Interviewer: The target is a DUF5615 domain-containing protein from Phnomibacter: MTNSIAIVTDECVDYAITTTLRNAGFEVYAISEQNPAIKDKDVLAIAFAQQALLITEDKDFGELVIRLQLPNNGILLVKMMEAHSQIKAALVLQILQQYNTTLLKAFSVLDANKFRTRSTT

The starting binder is a nanobody, numbered sequentially along its chain: QVQLVESGGGLVQAGGSLRLSCAASRRLSDIAAMAWFRQAPGKEREFVAKIDLLRGSTTYGDSVKGRFTISRDKGKNTVYLQMDSLKPEDTAVYYCAASDSIPLGNGASLFDYWGQGTQVTVSS

Folding the sequences together gives this model.
Amino acid sequence: MTNSIAIVTDECVDYAITTTLRNAGFEVYAISEQNPAIKDKDVLAIAFAQQALLITEDKDFGELVIRLQLPNNGILLVKMMEAHSQIKAALVLQILQQYNTTLLKAFSVLDANKFRTRSTT
Amino acid sequence: QVQLVESGGGLVQAGGSLRLSCAASRRLSDIAAMAWFRQAPGKEREFVAKIDLLRGSTTYGDSVKGRFTISRDKGKNTVYLQMDSLKPEDTAVYYCAASDSIPLGNGASLFDYWGQGTQVTVSS
């Protein structure tokens, strides 16, 4: 638990992801609970200030952050919008457990079949 | 694009050993995963082994577990398949594969780049 990475989940993120990660012992700040309807740049600022991995399902937001080199501590883009919530949450948990701190300072993409990560530093 | 060139195939007696090599045209640090598949005449392509090039973790097909070892040499941009305790049933064309993403399964469709194959023949 003391070695777990900090996580911010974007408002668009399936809540099953947030609950599954918390049940596994991760510290999760959920935008949907704390700061609903805030702008994407403010979500990013919250994640950056917390030294947290930002989890989002918004393809355009995630790609824009990387293209414009906006300050971040890592982004995990989940591209499974139509997948069953529990399947999606289990895959996200698996990736966090397997890659842990590697996800920080990286842009990562997870879909149902593949995981991709690239260091942003 | 990644070019993959297999080598090291040949004829070997049952019980023997052989090491296959797969040289990649890019640095291994720029590739997410590499794998070996094999195909015997009249059969579908079968997963043999894969390596996650970020974490170094390995996965093996059930029929080769304990006998085959996948490994890498980052300095030579090469992935190896050490094949020990070879059986006639291991006779096949062995293909190297690579992906820009980490496959969450072992299916051939999850790999983006393929080599030309190298023949391994195990005589009894």

Where does it sit?

Designer: The site comes to span the target's helical L91, Q98, Y99 and T102, and a strand-loop-strand stretch from L110 to T117. Every structure and binding effect here is a computational prediction, not a measurement.

Interviewer: We begin with I to D at position 31, in CDR1, where isoleucine has no steady target contact. How well does that bind?

Designer: Far less well, according to the prediction. No reliable pose emerges, and the contacts don't explain why.

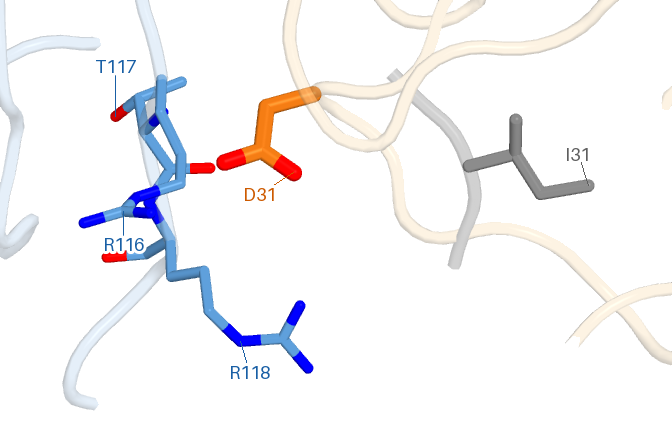
I to D at position 31, overlaid on the earlier pose near target R116, T117 and R118, with the old side chain gray, the new orange and target residues blue. Only one of the repeated predictions is pictured each time, with dashes for its possible hydrogen bonds; the text follows the consensus of the predictions, so the two can differ.

Interviewer: Next is L to V at position 104, in CDR3. The leucine packs against target N113 and K114, sharing a backbone hydrogen bond with N113. Which way does binding move?

Designer: Sharply downward, in the prediction, with no dependable pose. Valine may be too short to pack as leucine does.

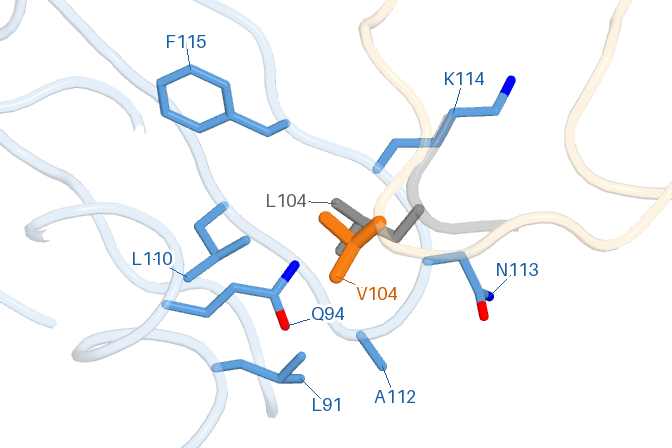
L to V at position 104, near target L91, N113 and K114.

Interviewer: Take L to W at position 104 with P to A at position 103, whose proline grazes target N113 and K114. Is less affinity retained?

Designer: Yes, far less is predicted, and the pose is uncertain. Tryptophan's bulk or losing proline's rigidity could be responsible.

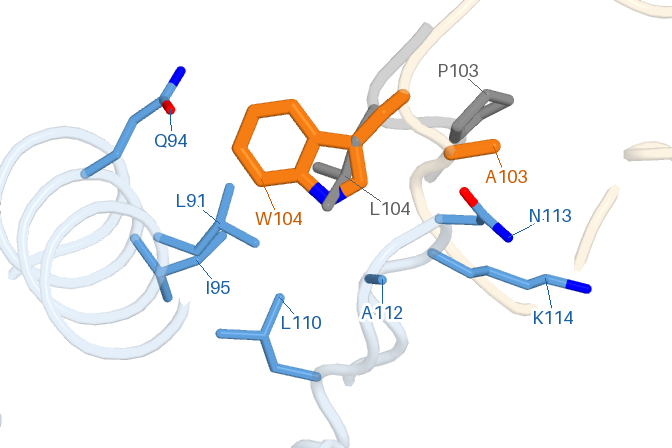
L to W at position 104 and P to A at position 103, near target N113 and K114.

Interviewer: Suppose P to R at position 103 accompanies D to Y at position 112, where the aspartate forms a salt bridge with target K114. Would binding hold?

Designer: No, predicted binding falls steeply, leaving no trustworthy pose. Removing an acid and adding a base near a lysine looks unfavorable, though neither swap is isolated.

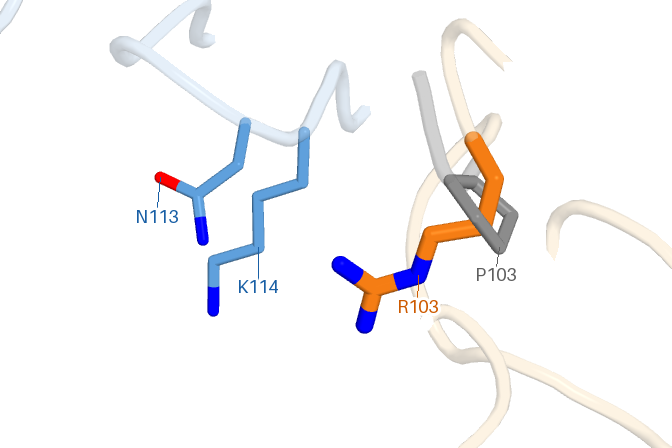
P to R at position 103, near target N113 and K114.

Interviewer: The alanine at CDR3 position 108 makes no lasting target contact. How does A to P there fare?

Designer: It is expected to bind about as well. Proline also stays clear of the target, and the parent sequence is kept.

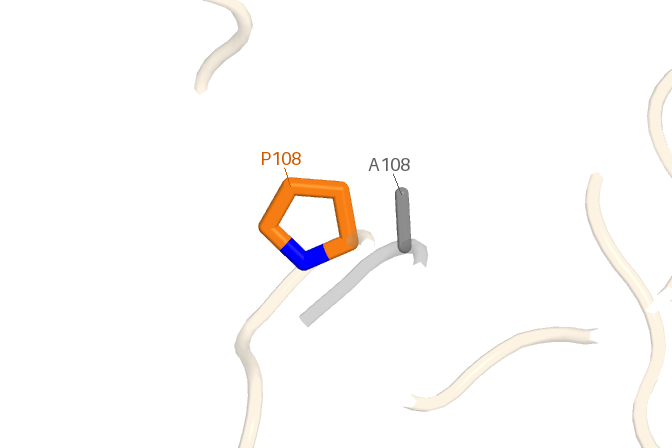
A to P at position 108, with no target residue close enough to draw.

Interviewer: Where does L to Y at position 104, replacing the leucine against target N113 and K114, push binding?

Designer: Far downward, by prediction, without a credible pose. With both a smaller and a larger residue faring poorly, leucine's shape seems to matter.

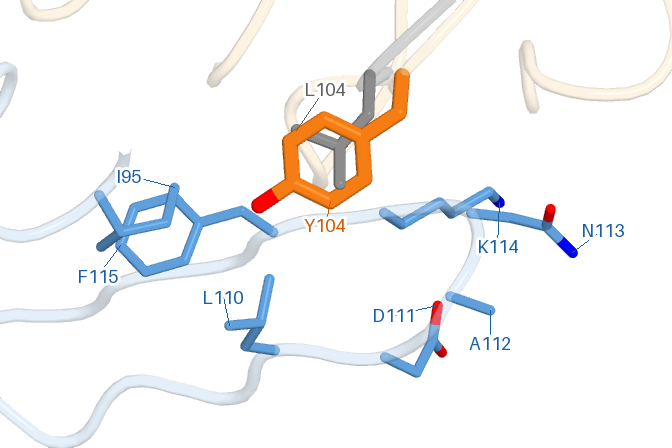
L to Y at position 104, near target I95, N113 and K114.

Interviewer: This round pairs D to E at position 52, in CDR2, with S to G at position 101, in CDR3. The aspartate hydrogen-bonds to target Y99, and the serine rests on target K114. Does affinity drop?

Designer: No, more is predicted, and this becomes the parent sequence. E52 keeps the Y99 bond, G101 skims target K114, F115 and R116, and binder D100 gains salt bridges to K114 and R116. Glycine may let the loop settle differently, but the swaps can't be credited separately.

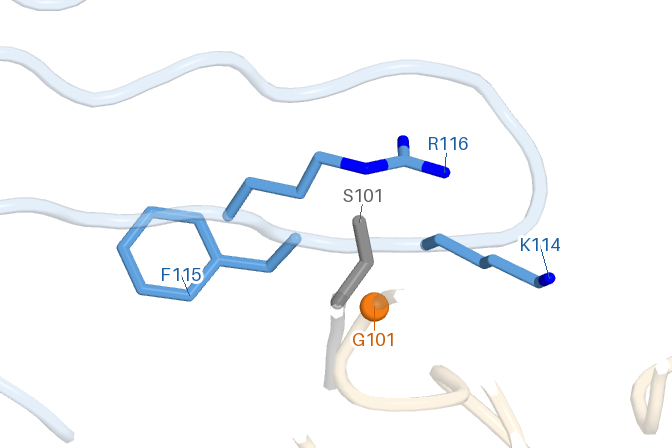
S to G at position 101, near target K114, F115 and R116.

Interviewer: Consider D to Y at position 100, replacing that bridging aspartate, with L to N at position 104. The leucine now also touches target L91 and L110. Would binding stay the same?

Designer: No, a large decrease is predicted, with no convincing pose. Lost charge pairing and lost hydrophobic packing could each contribute.

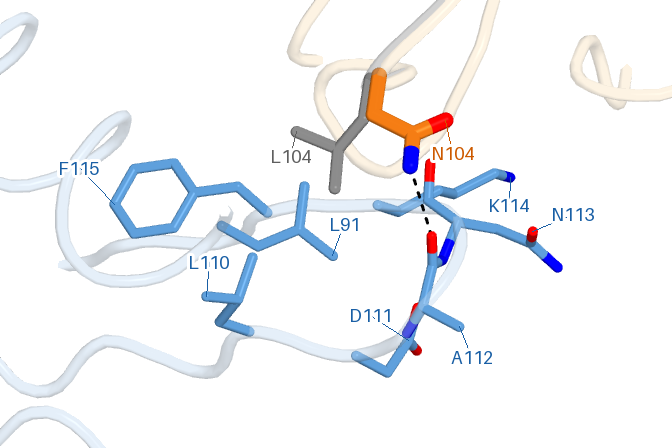
L to N at position 104, near target L91, L110, N113 and K114.

Interviewer: How about only D to M at position 100, the partner of target K114 and R116?

Designer: It is predicted to bind less well than the parent sequence. Methionine finds no steady contact, presumably because these basic residues prefer a polar partner.

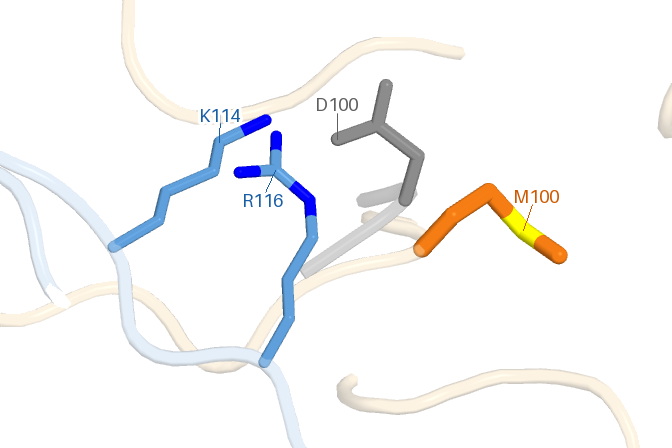
D to M at position 100, near target K114 and R116.

Interviewer: In CDR2, the binder's R55 lies against target Y99. Which way does R to Q at position 55 take binding?

Designer: Upward, in the prediction, so the parent sequence takes it on. Glutamine still packs against Y99. Shedding positive charge may suit this site, though the contacts don't explain the gain.

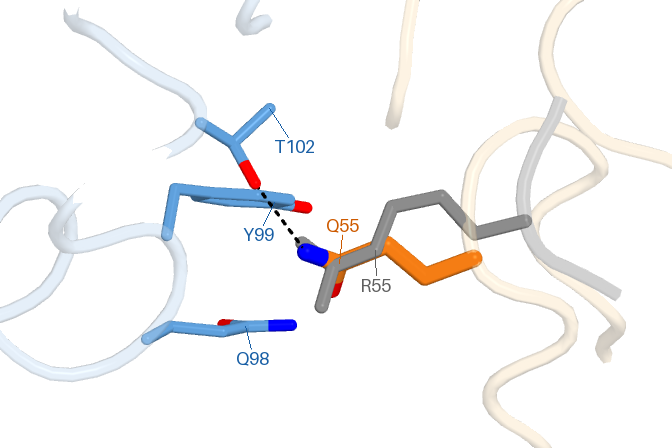
R to Q at position 55, near target Q98, Y99 and T102.

Interviewer: Does L to N at position 104 alone retain less affinity? The leucine still touches target L91, L110, N113 and K114.

Designer: Yes, less is predicted. Asparagine keeps its N113 contacts and hydrogen-bonds to target A112's backbone, but leaves the other three. Binder E52 also loses its bonds to target Q98 and Y99, and binder I102 its packing on target F115. A new polar bond apparently can't replace leucine's fit.

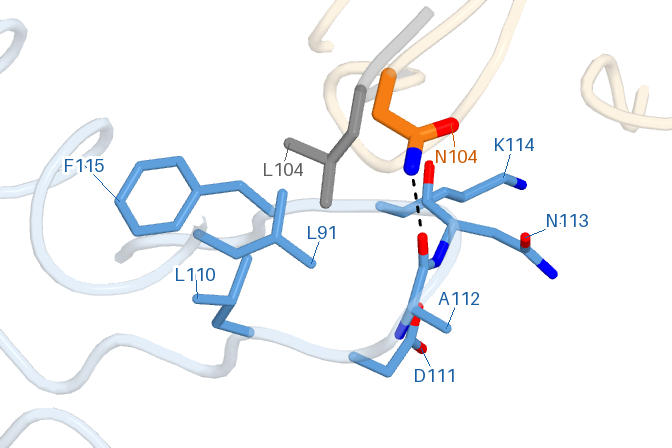
L to N at position 104, near target L91, L110, A112 and N113.

Interviewer: The binder's own L110, in CDR3, packs against target N113. With L to K at position 110, would binding be unchanged?

Designer: No, it is expected to fall greatly. Lysine hydrogen-bonds to N113, but binder L104 loses touch with target L91. The leucine may support the loop, and positive charge near target K114 may be unwelcome.

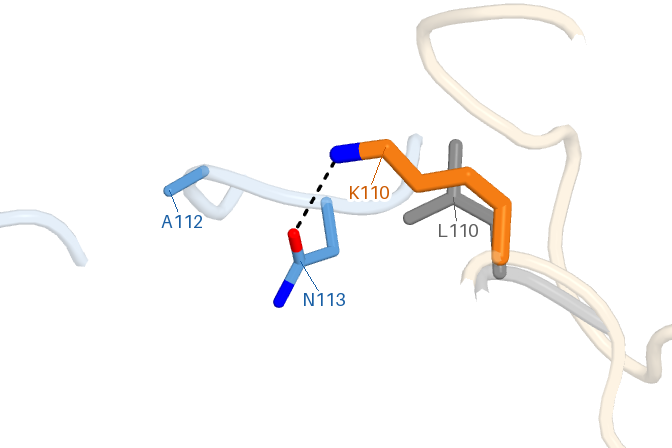
L to K at position 110, near target A112 and N113.

Interviewer: The binder's D100 now bridges only to target R116. How well does D to S at position 100 bind?

Designer: About as well, as computed, and the parent sequence stays. Serine hydrogen-bonds to R116, suggesting a small polar group suffices without the charge.

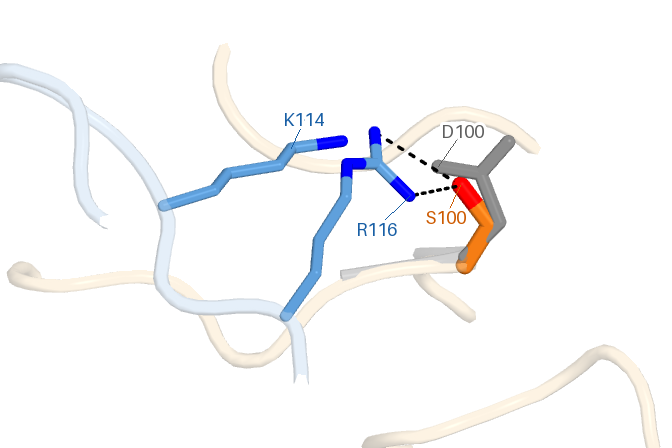
D to S at position 100, near target K114 and R116.

Interviewer: The binder's I102 packs against target F115, and their backbones hydrogen-bond. Where does I to F at position 102 send binding?

Designer: Downward, as modelled. Phenylalanine keeps both interactions, so the contacts give no explanation. Isoleucine's branched shape may better suit strand-like pairing.

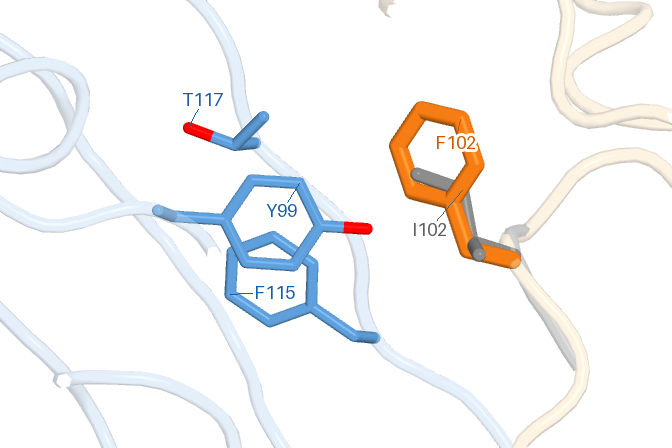
I to F at position 102, near target Y99, F115 and T117.

Interviewer: We return to I to D at position 31, on the current parent sequence, where isoleucine still lacks a steady contact. Is affinity lower?

Designer: No, it is predicted to be higher, and the swap is carried forward. D31 hydrogen-bonds to target T117's backbone. Binder D100 trades its salt bridge to target R116 for a backbone hydrogen bond to K114, while binder I102 and L104 lose their packing on target F115 and L91, respectively. The intervening swaps perhaps position the aspartate to find a partner.

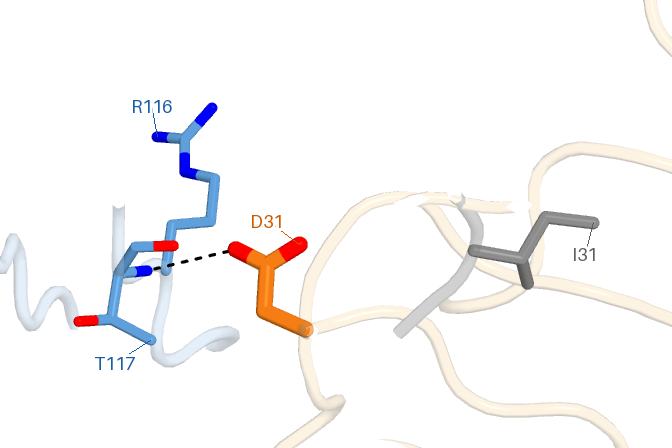
I to D at position 31, with the old binder overlaid on the new pose near target R116 and T117.

Interviewer: The binder's G101 just brushes target F115 and R116. Would G to H at position 101 leave binding the same?

Designer: No, the prediction is a large decrease. Histidine packs against target K114 and R116, binder D31 gains contacts with target R116 and R118, and binder Q55 bonds to target T102. But D100's backbone bond to K114 disappears. Bulk here may distort the loop despite the added contacts.

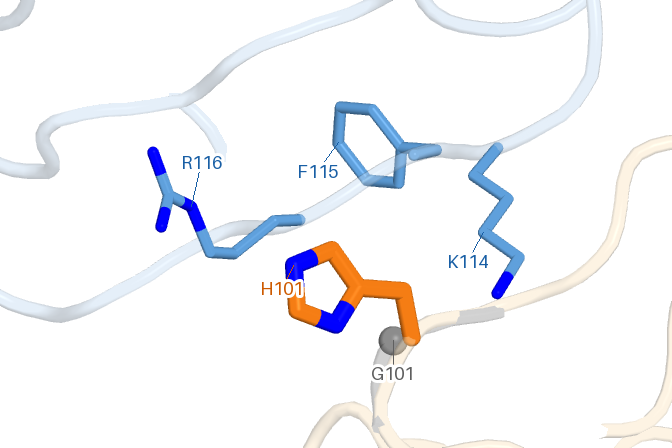
G to H at position 101, near target K114, F115 and R116.

Interviewer: Which design comes out best overall?

Designer: The one carrying D31, E52, Q55 and G101. It has a confident modelled interface and is predicted to bind far better than the start: QVQLVESGGGLVQAGGSLRLSCAASRRLSDDAAMAWFRQAPGKEREFVAKIELLQGSTTYGDSVKGRFTISRDKGKNTVYLQMDSLKPEDTAVYYCAASDGIPLGNGASLFDYWGQGTQVTVSS

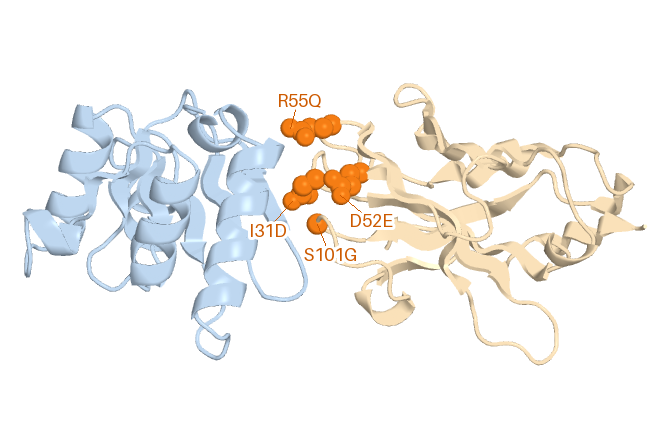
The whole final complex, with the target pale blue, the binder pale orange and side chains that differ from the start as orange spheres.

Interviewer: So what does this target want from a binder?

Designer: The predictions favor a CDR3 whose backbone pairs with target N113 and F115, through leucine at 104 and isoleucine at 102. They favor leucine at binder 110 against N113, glycine at 101, and aspartate or serine at 100, with binder D112 left to pair with target K114.

Against target Q98 and Y99, the preferred CDR2 offers E52 and neutral Q55 for hydrogen bonding, with L54 packing on the tyrosine. Aspartate at binder 31 reaches target T117, but is favored only with the other retained swaps in place.

The predictions argue against smaller, aromatic or polar replacements at binder 104, bulky residues at 100 to 102, and lysine at 110.